The target is a VCBS domain-containing protein from Chromobacterium, possibly a single domain of it: AKDGTAHDITVVVNGVNDAATFSGNDAGAVTEDLNVSAANTLDYSGKLNVADADQGQASFDTTRVDNKTNNLGSITIDADGNWHYSVDNAKVQYLGQGDTRTEVFTVYAKDGTAHDITVVVNGVND

The starting antibody Fv, numbered sequentially along each chain: VH: QVQLQESGPGLVAPSQSLSITCTVSGFSLTRDFVNWVRQPPGKGLEWLGMILSQGLTAYNSALKSRLSISKDNSKSQVFLKMNSLHTDDTARYYCARGDKKGMDYWGQGTTLTVSS VL: DIVLTQSPASLSASVGETVTITCRASGNILNDLAWYQQKQGKSPQLLVYYASNLADGVPSRFSGSGSGTQYSLKINSLQPDDFGSYYCQHDFIPPWTFGGGTKLEIK

This is the structural model for those sequences.
Amino acid sequence: AKDGTAHDITVVVNGVNDAATFSGNDAGAVTEDLNVSAANTLDYSGKLNVADADQGQASFDTTRVDNKTNNLGSITIDADGNWHYSVDNAKVQYLGQGDTRTEVFTVYAKDGTAHDITVVVNGVND
Amino acid sequence: QVQLQESGPGLVAPSQSLSITCTVSGFSLTRDFVNWVRQPPGKGLEWLGMILSQGLTAYNSALKSRLSISKDNSKSQVFLKMNSLHTDDTARYYCARGDKKGMDYWGQGTTLTVSS
Amino acid sequence: DIVLTQSPASLSASVGETVTITCRASGNILNDLAWYQQKQGKSPQLLVYYASNLADGVPSRFSGSGSGTQYSLKINSLQPDDFGSYYCQHDFIPPWTFGGGTKLEIK
């Protein structure tokens, strides 16, 4: 579709190590001034799945999210991989029509294996 | 320990296509971004595009109809393809690792000459 | 696209002098600005990121400052090794453009 989120998700299993593997949604998009919450935020929710090849279950470290770019927004993730991006709509008012800003975060499985989540912020003219 | 190394054809005729490979070591393409930058002789730096850890790409607006960036995570390689070459595409081509701290590691660059 | 305008395009200075190079953005880039040094025949090297943070190994005589649309690189007490070209670059929105460069020459 227009936002491109579906085609960016793959599960890759390499070698014989016990590192976690990931699938599901690792991308999102928000648009300035569109679907603004009562708290004046732009929000996107997604779900990333994690598996441990040896045990068949794994979870996310809910206490660790790192910025990979100089992000204006933030992400939370629960143990099951439900993640939520939020940014203050006022912080993104510098974007013009056709401008996009790419915000990248790193989340971690409990075993320390990292995976990035990318949110695109689309601008509009006011 | 972090290294990037570009390899390309050196000399290409106009209207042909360029393919340059960036081979990386000391970091994983599943974790870090790679940028492509070129520099024509005697001129400044020009950002060409980048590929993010999960594969999303962005390109220089003036060149995007001719550019394609892709990667092979398992081979630790990033590829730059440029179609419909002009003599103005003569430049040194760099790949560089980047994140919020800027482009902290660069390859040596590889020179492309576009000439009949 | 955000355009970065560097000033001056070239600069002659003596060892020991202090110089300032400016970079102006066509729109607010919220400190997403880096500075690079390039010596002739070499790859660029990162000096400053996020407007004011020095990259690892960069001497403290370099400093970056600015906000919004106006940014500067200051080099205190120039050393012989500082001569070369300097570029600003933003990573606020793609394309992540460079400024036109400043060539710093010994007088």

All structures and binding effects described here were computed, and none was measured.

In trial 1, the predicted outcome of heavy R31K with light F92Y was a large loss of binding. Heavy R31 had formed a salt bridge with target D116, while light F92 had rested against target Y94, L95 and R101. The variant could not be placed reliably on the target, so the cause was unclear, and the starting design remained the running best.

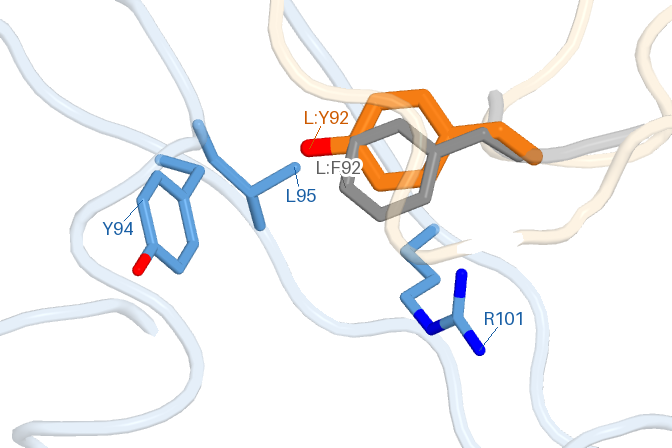
Light F92Y, overlaid on the earlier design's pose, is shown near target Y94, L95 and R101, with the old side chain gray, the new one orange and target residues blue. In every panel, a dashed line is a polar contact in that particular model; the text goes by what most predictions agree on, which may be fewer bonds.

In trial 2, the variant with heavy S53T and Q54N was predicted to gain affinity. These CDR-H2 positions kept their hydrogen bonds to target strand residues D116 and T118, respectively. Branched threonine and shorter asparagine may have made the same bonds with less flexibility to give up, though the contacts alone did not explain the gain. Both mutations were carried forward.

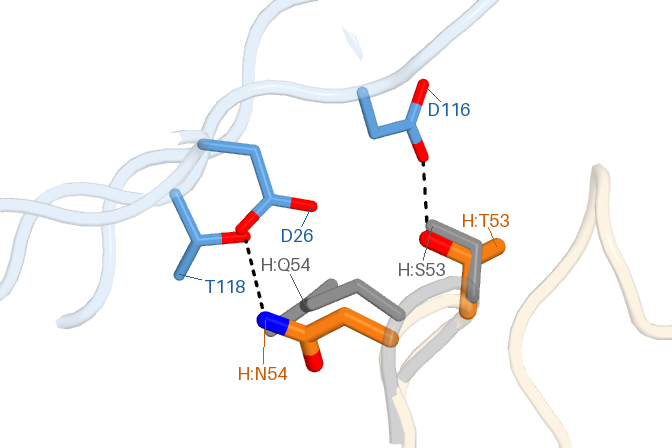
Heavy S53T and Q54N are shown with target D26, D116 and T118.

In trial 3, modelled binding after heavy T53P and light D32N moved sharply downward from the running best. No dependable pose emerged. Proline lacks the hydroxyl that could bond to target D116, and neutral asparagine cannot keep light D32's salt bridge with target R101. Either loss could have been responsible, and both mutations were dropped.

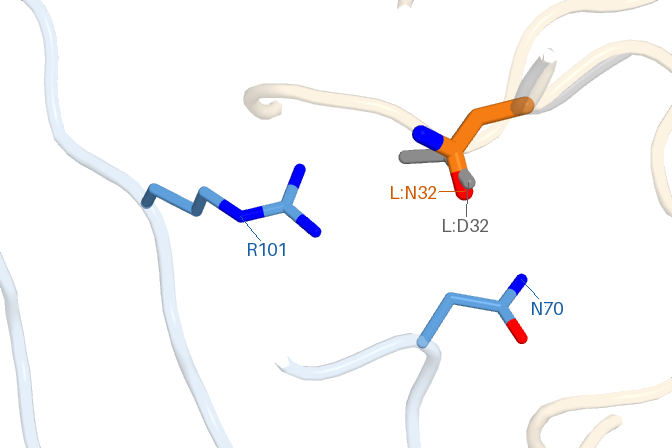
Light D32N, overlaid on the earlier design's pose, is shown with target N70 and R101.

The takeaway from trial 4, light P94N, was that predicted binding improved greatly. The proline in CDR-L3 had only grazed target T100. Asparagine made a backbone-to-backbone hydrogen bond with that residue and further hydrogen bonds to target T100 and T102. Proline has no backbone NH to donate, so replacing it probably let the loop pair with this target strand. The variant became the running best.

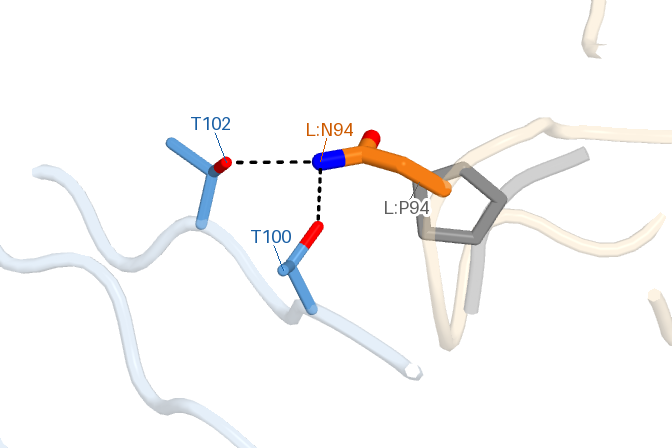
Light P94N is shown with target T100 and T102.

In trial 5, the computed outcome of light I93L was essentially no change. Isoleucine had lain against target D99 and T100, whereas leucine lay against L95 and D99. Elsewhere, heavy N54 lost its hydrogen bond to target T118. Either hydrophobic shape seemed to serve, and the running best kept isoleucine.

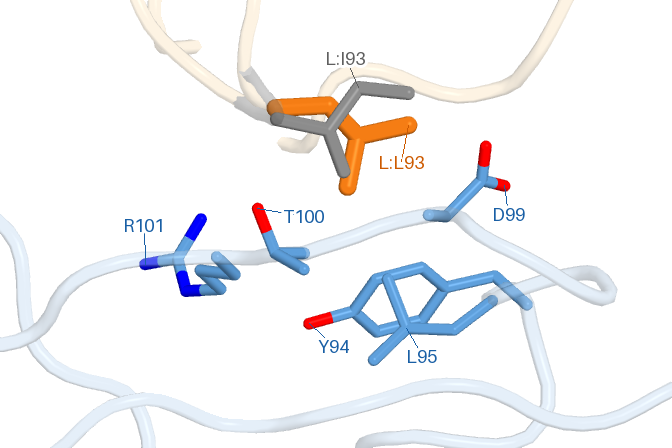
Light I93L is shown with target Y94, L95, D99, T100 and R101.

In trial 6, the variant with heavy R31Q and light Y50T was predicted to lose affinity. Glutamine kept the backbone hydrogen bond to target K68 but gave up arginine's contacts with target T106, A114 and D116. In CDR-L2, the small threonine hardly reached target N70, which the tyrosine had covered. Both sides of the interface thinned, and neither mutation was kept.

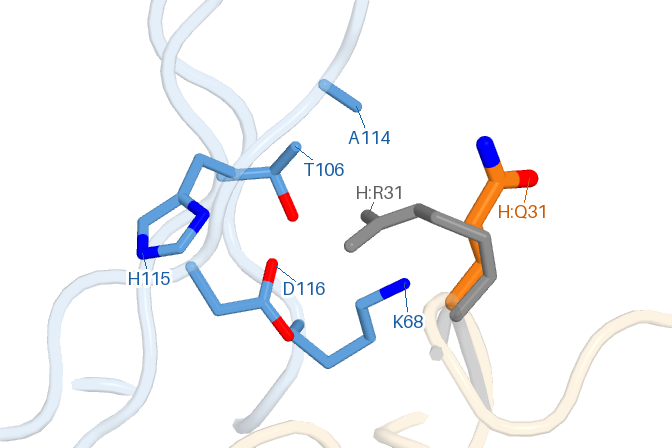
Heavy R31Q is shown with target K68, T106, A114, H115 and D116.

In trial 7, modelled binding after heavy F33I and light F92I moved far downward. Heavy F33 had packed against target K68, T69 and V104, but isoleucine only brushed the first two. Light I92 still met target Y94 but no longer packed against L95 or R101, and light D32 lost its hydrogen bond to target N70. Isoleucine apparently lacked the rings' reach and flat surface. The pair was discarded.

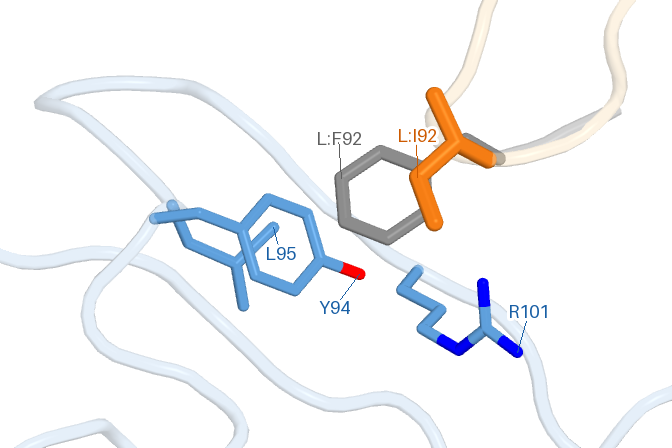
Light F92I is shown with target Y94, L95 and R101.

For trial 8, heavy F33N, the lesson was that predicted binding deteriorated severely. The small, polar asparagine held no lasting contact with the target. Because this mutation came alone, it showed that the CDR-H1 phenylalanine mattered in its own right, probably by burying the nonpolar parts of target K68, T69 and V104. Phenylalanine stayed.

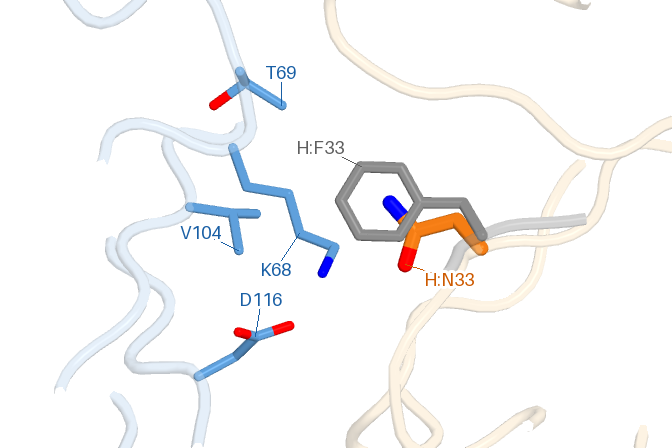
Heavy F33N is shown with target K68, T69, V104 and D116.

In trial 9, the predicted outcome of heavy R31K with heavy N54K was a loss. Heavy K31 kept the positive charge but retained only the backbone bond to target K68, suggesting that arginine's length and forked tip were what reached target D116 and T106. Heavy K54 traded the hydrogen bond to target T118 for packing against H115. Neither lysine was adopted.

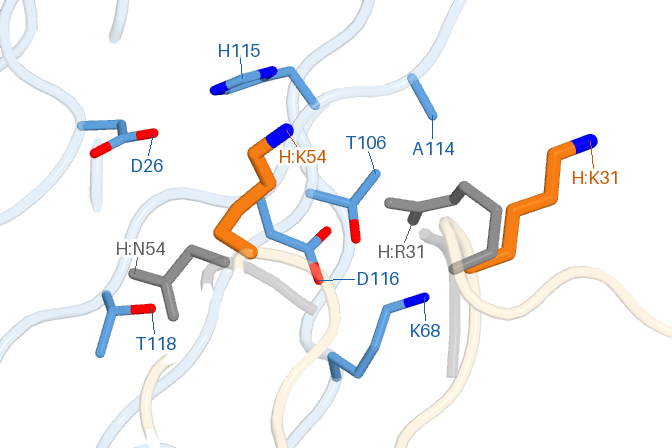
Heavy R31K and N54K are shown with target D26, K68, T106, A114, H115, D116 and T118.

In trial 10, the variant with heavy K100P and light F92I was expected to lose much of its affinity. Proline in CDR-H3 removed the backbone-to-backbone hydrogen bond with target K68, as its missing NH would suggest, along with the packing against T69. Light I92 again lost the packing against target L95 and R101. Their shares of the loss could not be separated, and the running best stood.

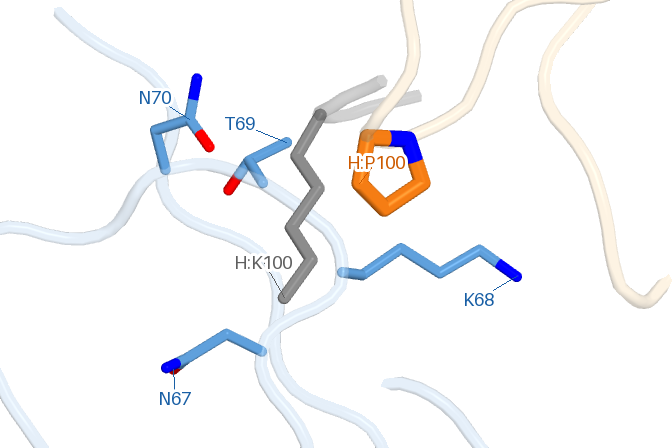
Heavy K100P is shown with target N67, K68, T69 and N70.

In trial 11, computed binding after heavy F33P and light D91G moved steeply downward. Proline left only a faint contact with target K68 where the ring had been. Light D91 had been marginal to the interface, although glycine might have loosened CDR-L3. Given trial 8, losing the phenylalanine could have sufficed. Both mutations were dropped.

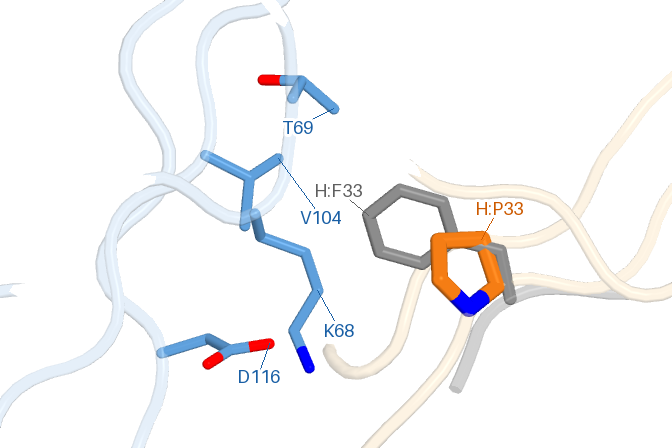
Heavy F33P is shown with target K68, T69, V104 and D116.

The takeaway from trial 12, heavy R31H with light F92D, was that predicted binding held about steady. Histidine kept contact with target K68 and A114 but lost T106 and the salt bridge to D116. Light D92 gave up target L95, yet hydrogen-bonded to target Y94 and formed a salt bridge with R101. These polar contacts may have offset the losses, so neither original residue was strictly indispensable. The running best was unchanged.

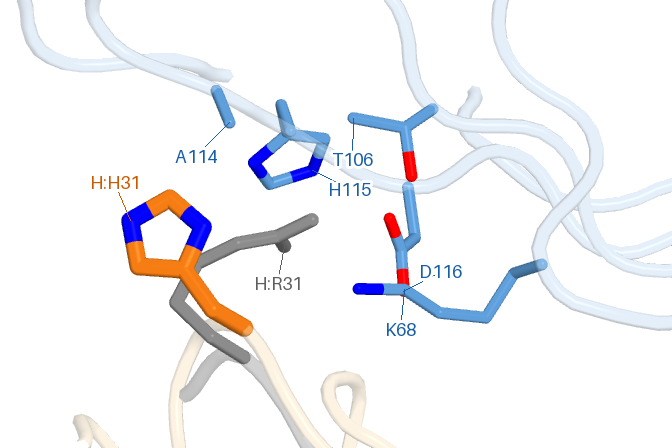
Heavy R31H is shown with target K68, T106, A114, H115 and D116.

In trial 13, the modelled outcome of heavy D99N with light D91L was little or no change. Before and after, the heavy position only skimmed target K68 and the light position target R101. Neither aspartate had formed a salt bridge, which may explain why removing their charges was tolerated. The mutations were not carried forward.

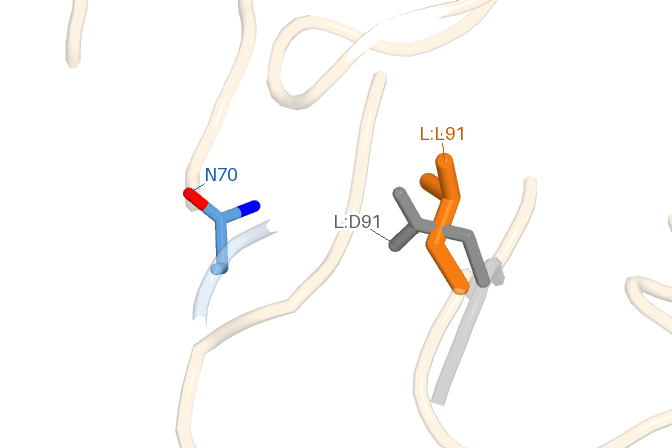
Light D91L is shown with target N70.

In trial 14, the variant with heavy R31K and light Y50P was predicted to lose a great deal of affinity. Lysine again missed target T106, A114 and D116, and proline scarcely met target N70. Heavy F33 also slipped off target V104, and heavy K100 stopped packing against target K68, hinting at a wider shift in fit. The pair was set aside.

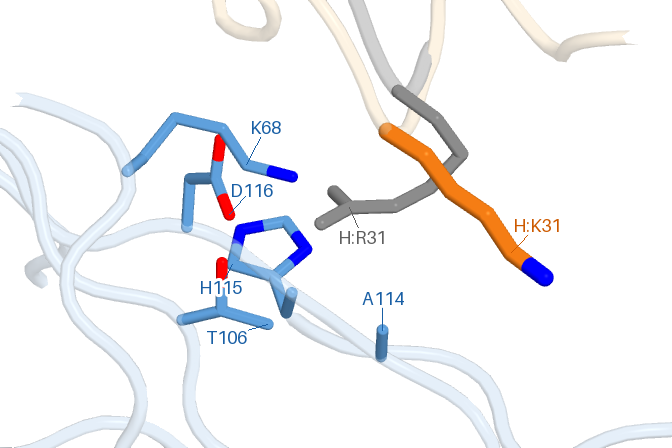
Heavy R31K is shown with target K68, T106, A114, H115 and D116.

In trial 15, modelled binding after light L30F and D32Y, both in CDR-L1, fell far below the running best. Light F30 kept target Y94 but lost L72. Light Y32 packed against and hydrogen-bonded to target N70 and R101, but could not supply the salt bridge. Light N28 and F92 both stopped packing against target Y94, so the added bulk may have displaced its neighbors. Neither mutation was kept.

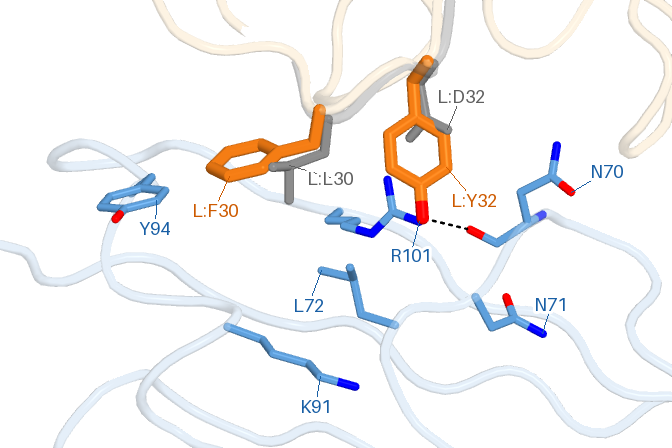
Light L30F and D32Y are shown with target N70, N71, L72, K91, Y94 and R101.

For trial 16, heavy D32K with light N94Y, the upshot was that predicted binding improved. Light Y94 preserved the backbone pairing with target T100 and a hydrogen bond to T102, and added packing against target R101 and T102. Heavy K32 lost the salt bridge to target K68, and heavy N54 its bond to T118, while heavy L52 settled against target T102. The extra packing plausibly outweighed the losses, though neither mutation was tested alone. Both entered the running best.

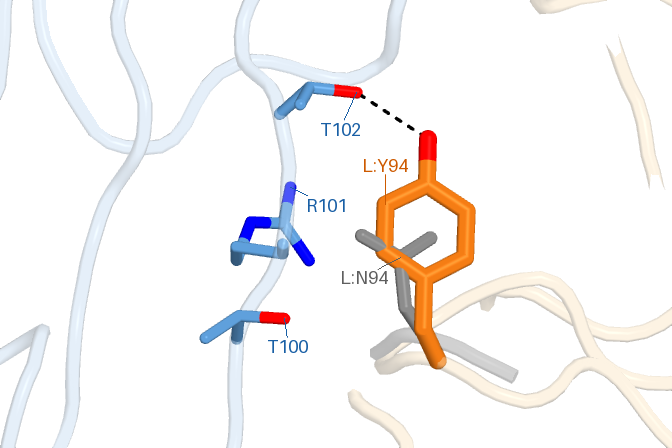
Light N94Y is shown with target T100, R101 and T102.

In trial 17, the predicted outcome of light L30Y with light F92Y was a large loss. Both original residues had packed against target Y94, and the variant had no trustworthy pose. Crowding beside that helical residue was one possibility, consistent with trials 1 and 15, but no contacts were available to confirm it. Both mutations were dropped.

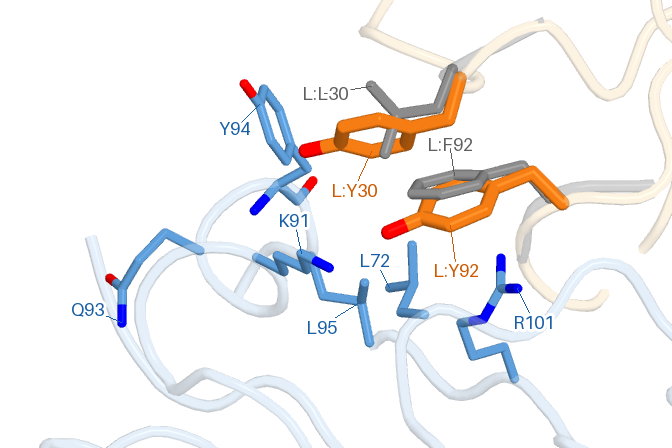
Light L30Y and F92Y, overlaid on the earlier design's pose, are shown with target L72, K91, Q93, Y94, L95 and R101.

The best design overall came from trial 16. It carried heavy D32K, S53T and Q54N and light P94Y, had a confidently modelled interface, and was predicted to bind far better than the start.

Its sequence was: VH: QVQLQESGPGLVAPSQSLSITCTVSGFSLTRKFVNWVRQPPGKGLEWLGMILTNGLTAYNSALKSRLSISKDNSKSQVFLKMNSLHTDDTARYYCARGDKKGMDYWGQGTTLTVSS VL: DIVLTQSPASLSASVGETVTITCRASGNILNDLAWYQQKQGKSPQLLVYYASNLADGVPSRFSGSGSGTQYSLKINSLQPDDFGSYYCQHDFIYPWTFGGGTKLEIK

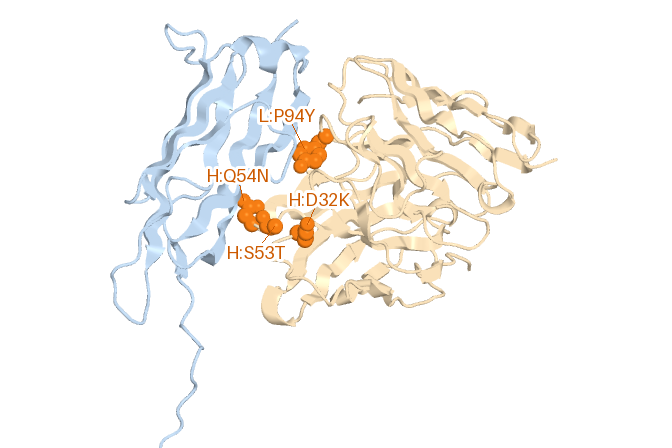
The final complex is shown with the target pale blue, the binder pale orange and the side chains that differ from the start as orange spheres.

The predictions favored a binder that paired its backbone with the target at two places: light 94 with target T100, and heavy K100 with target K68. Light 94 did well with asparagine or tyrosine, each able to hydrogen-bond to target T102. The clearest side-chain requirement was phenylalanine at heavy 33, over target K68, T69 and V104.

With less certainty, since these mutations came in pairs, the predictions favored arginine at heavy 31 and a small hydroxyl side chain at heavy 53 for target D116, aspartate at light 32 for target R101, and tyrosine at light 50 over target N70. Beside target Y94, they favored leucine at light 30 and phenylalanine at light 92, with aspartate a possible alternative at the latter. Light 91, light 93 and heavy 99 tolerated some change, and the final design did without the salt bridge from heavy 32 and the hydrogen bond from heavy 54. The changes to avoid were proline at contacting loop positions, smaller side chains at heavy 33 or light 50, lysine at heavy 31, isoleucine at light 92, and extra bulk at light 30, 32 or 92.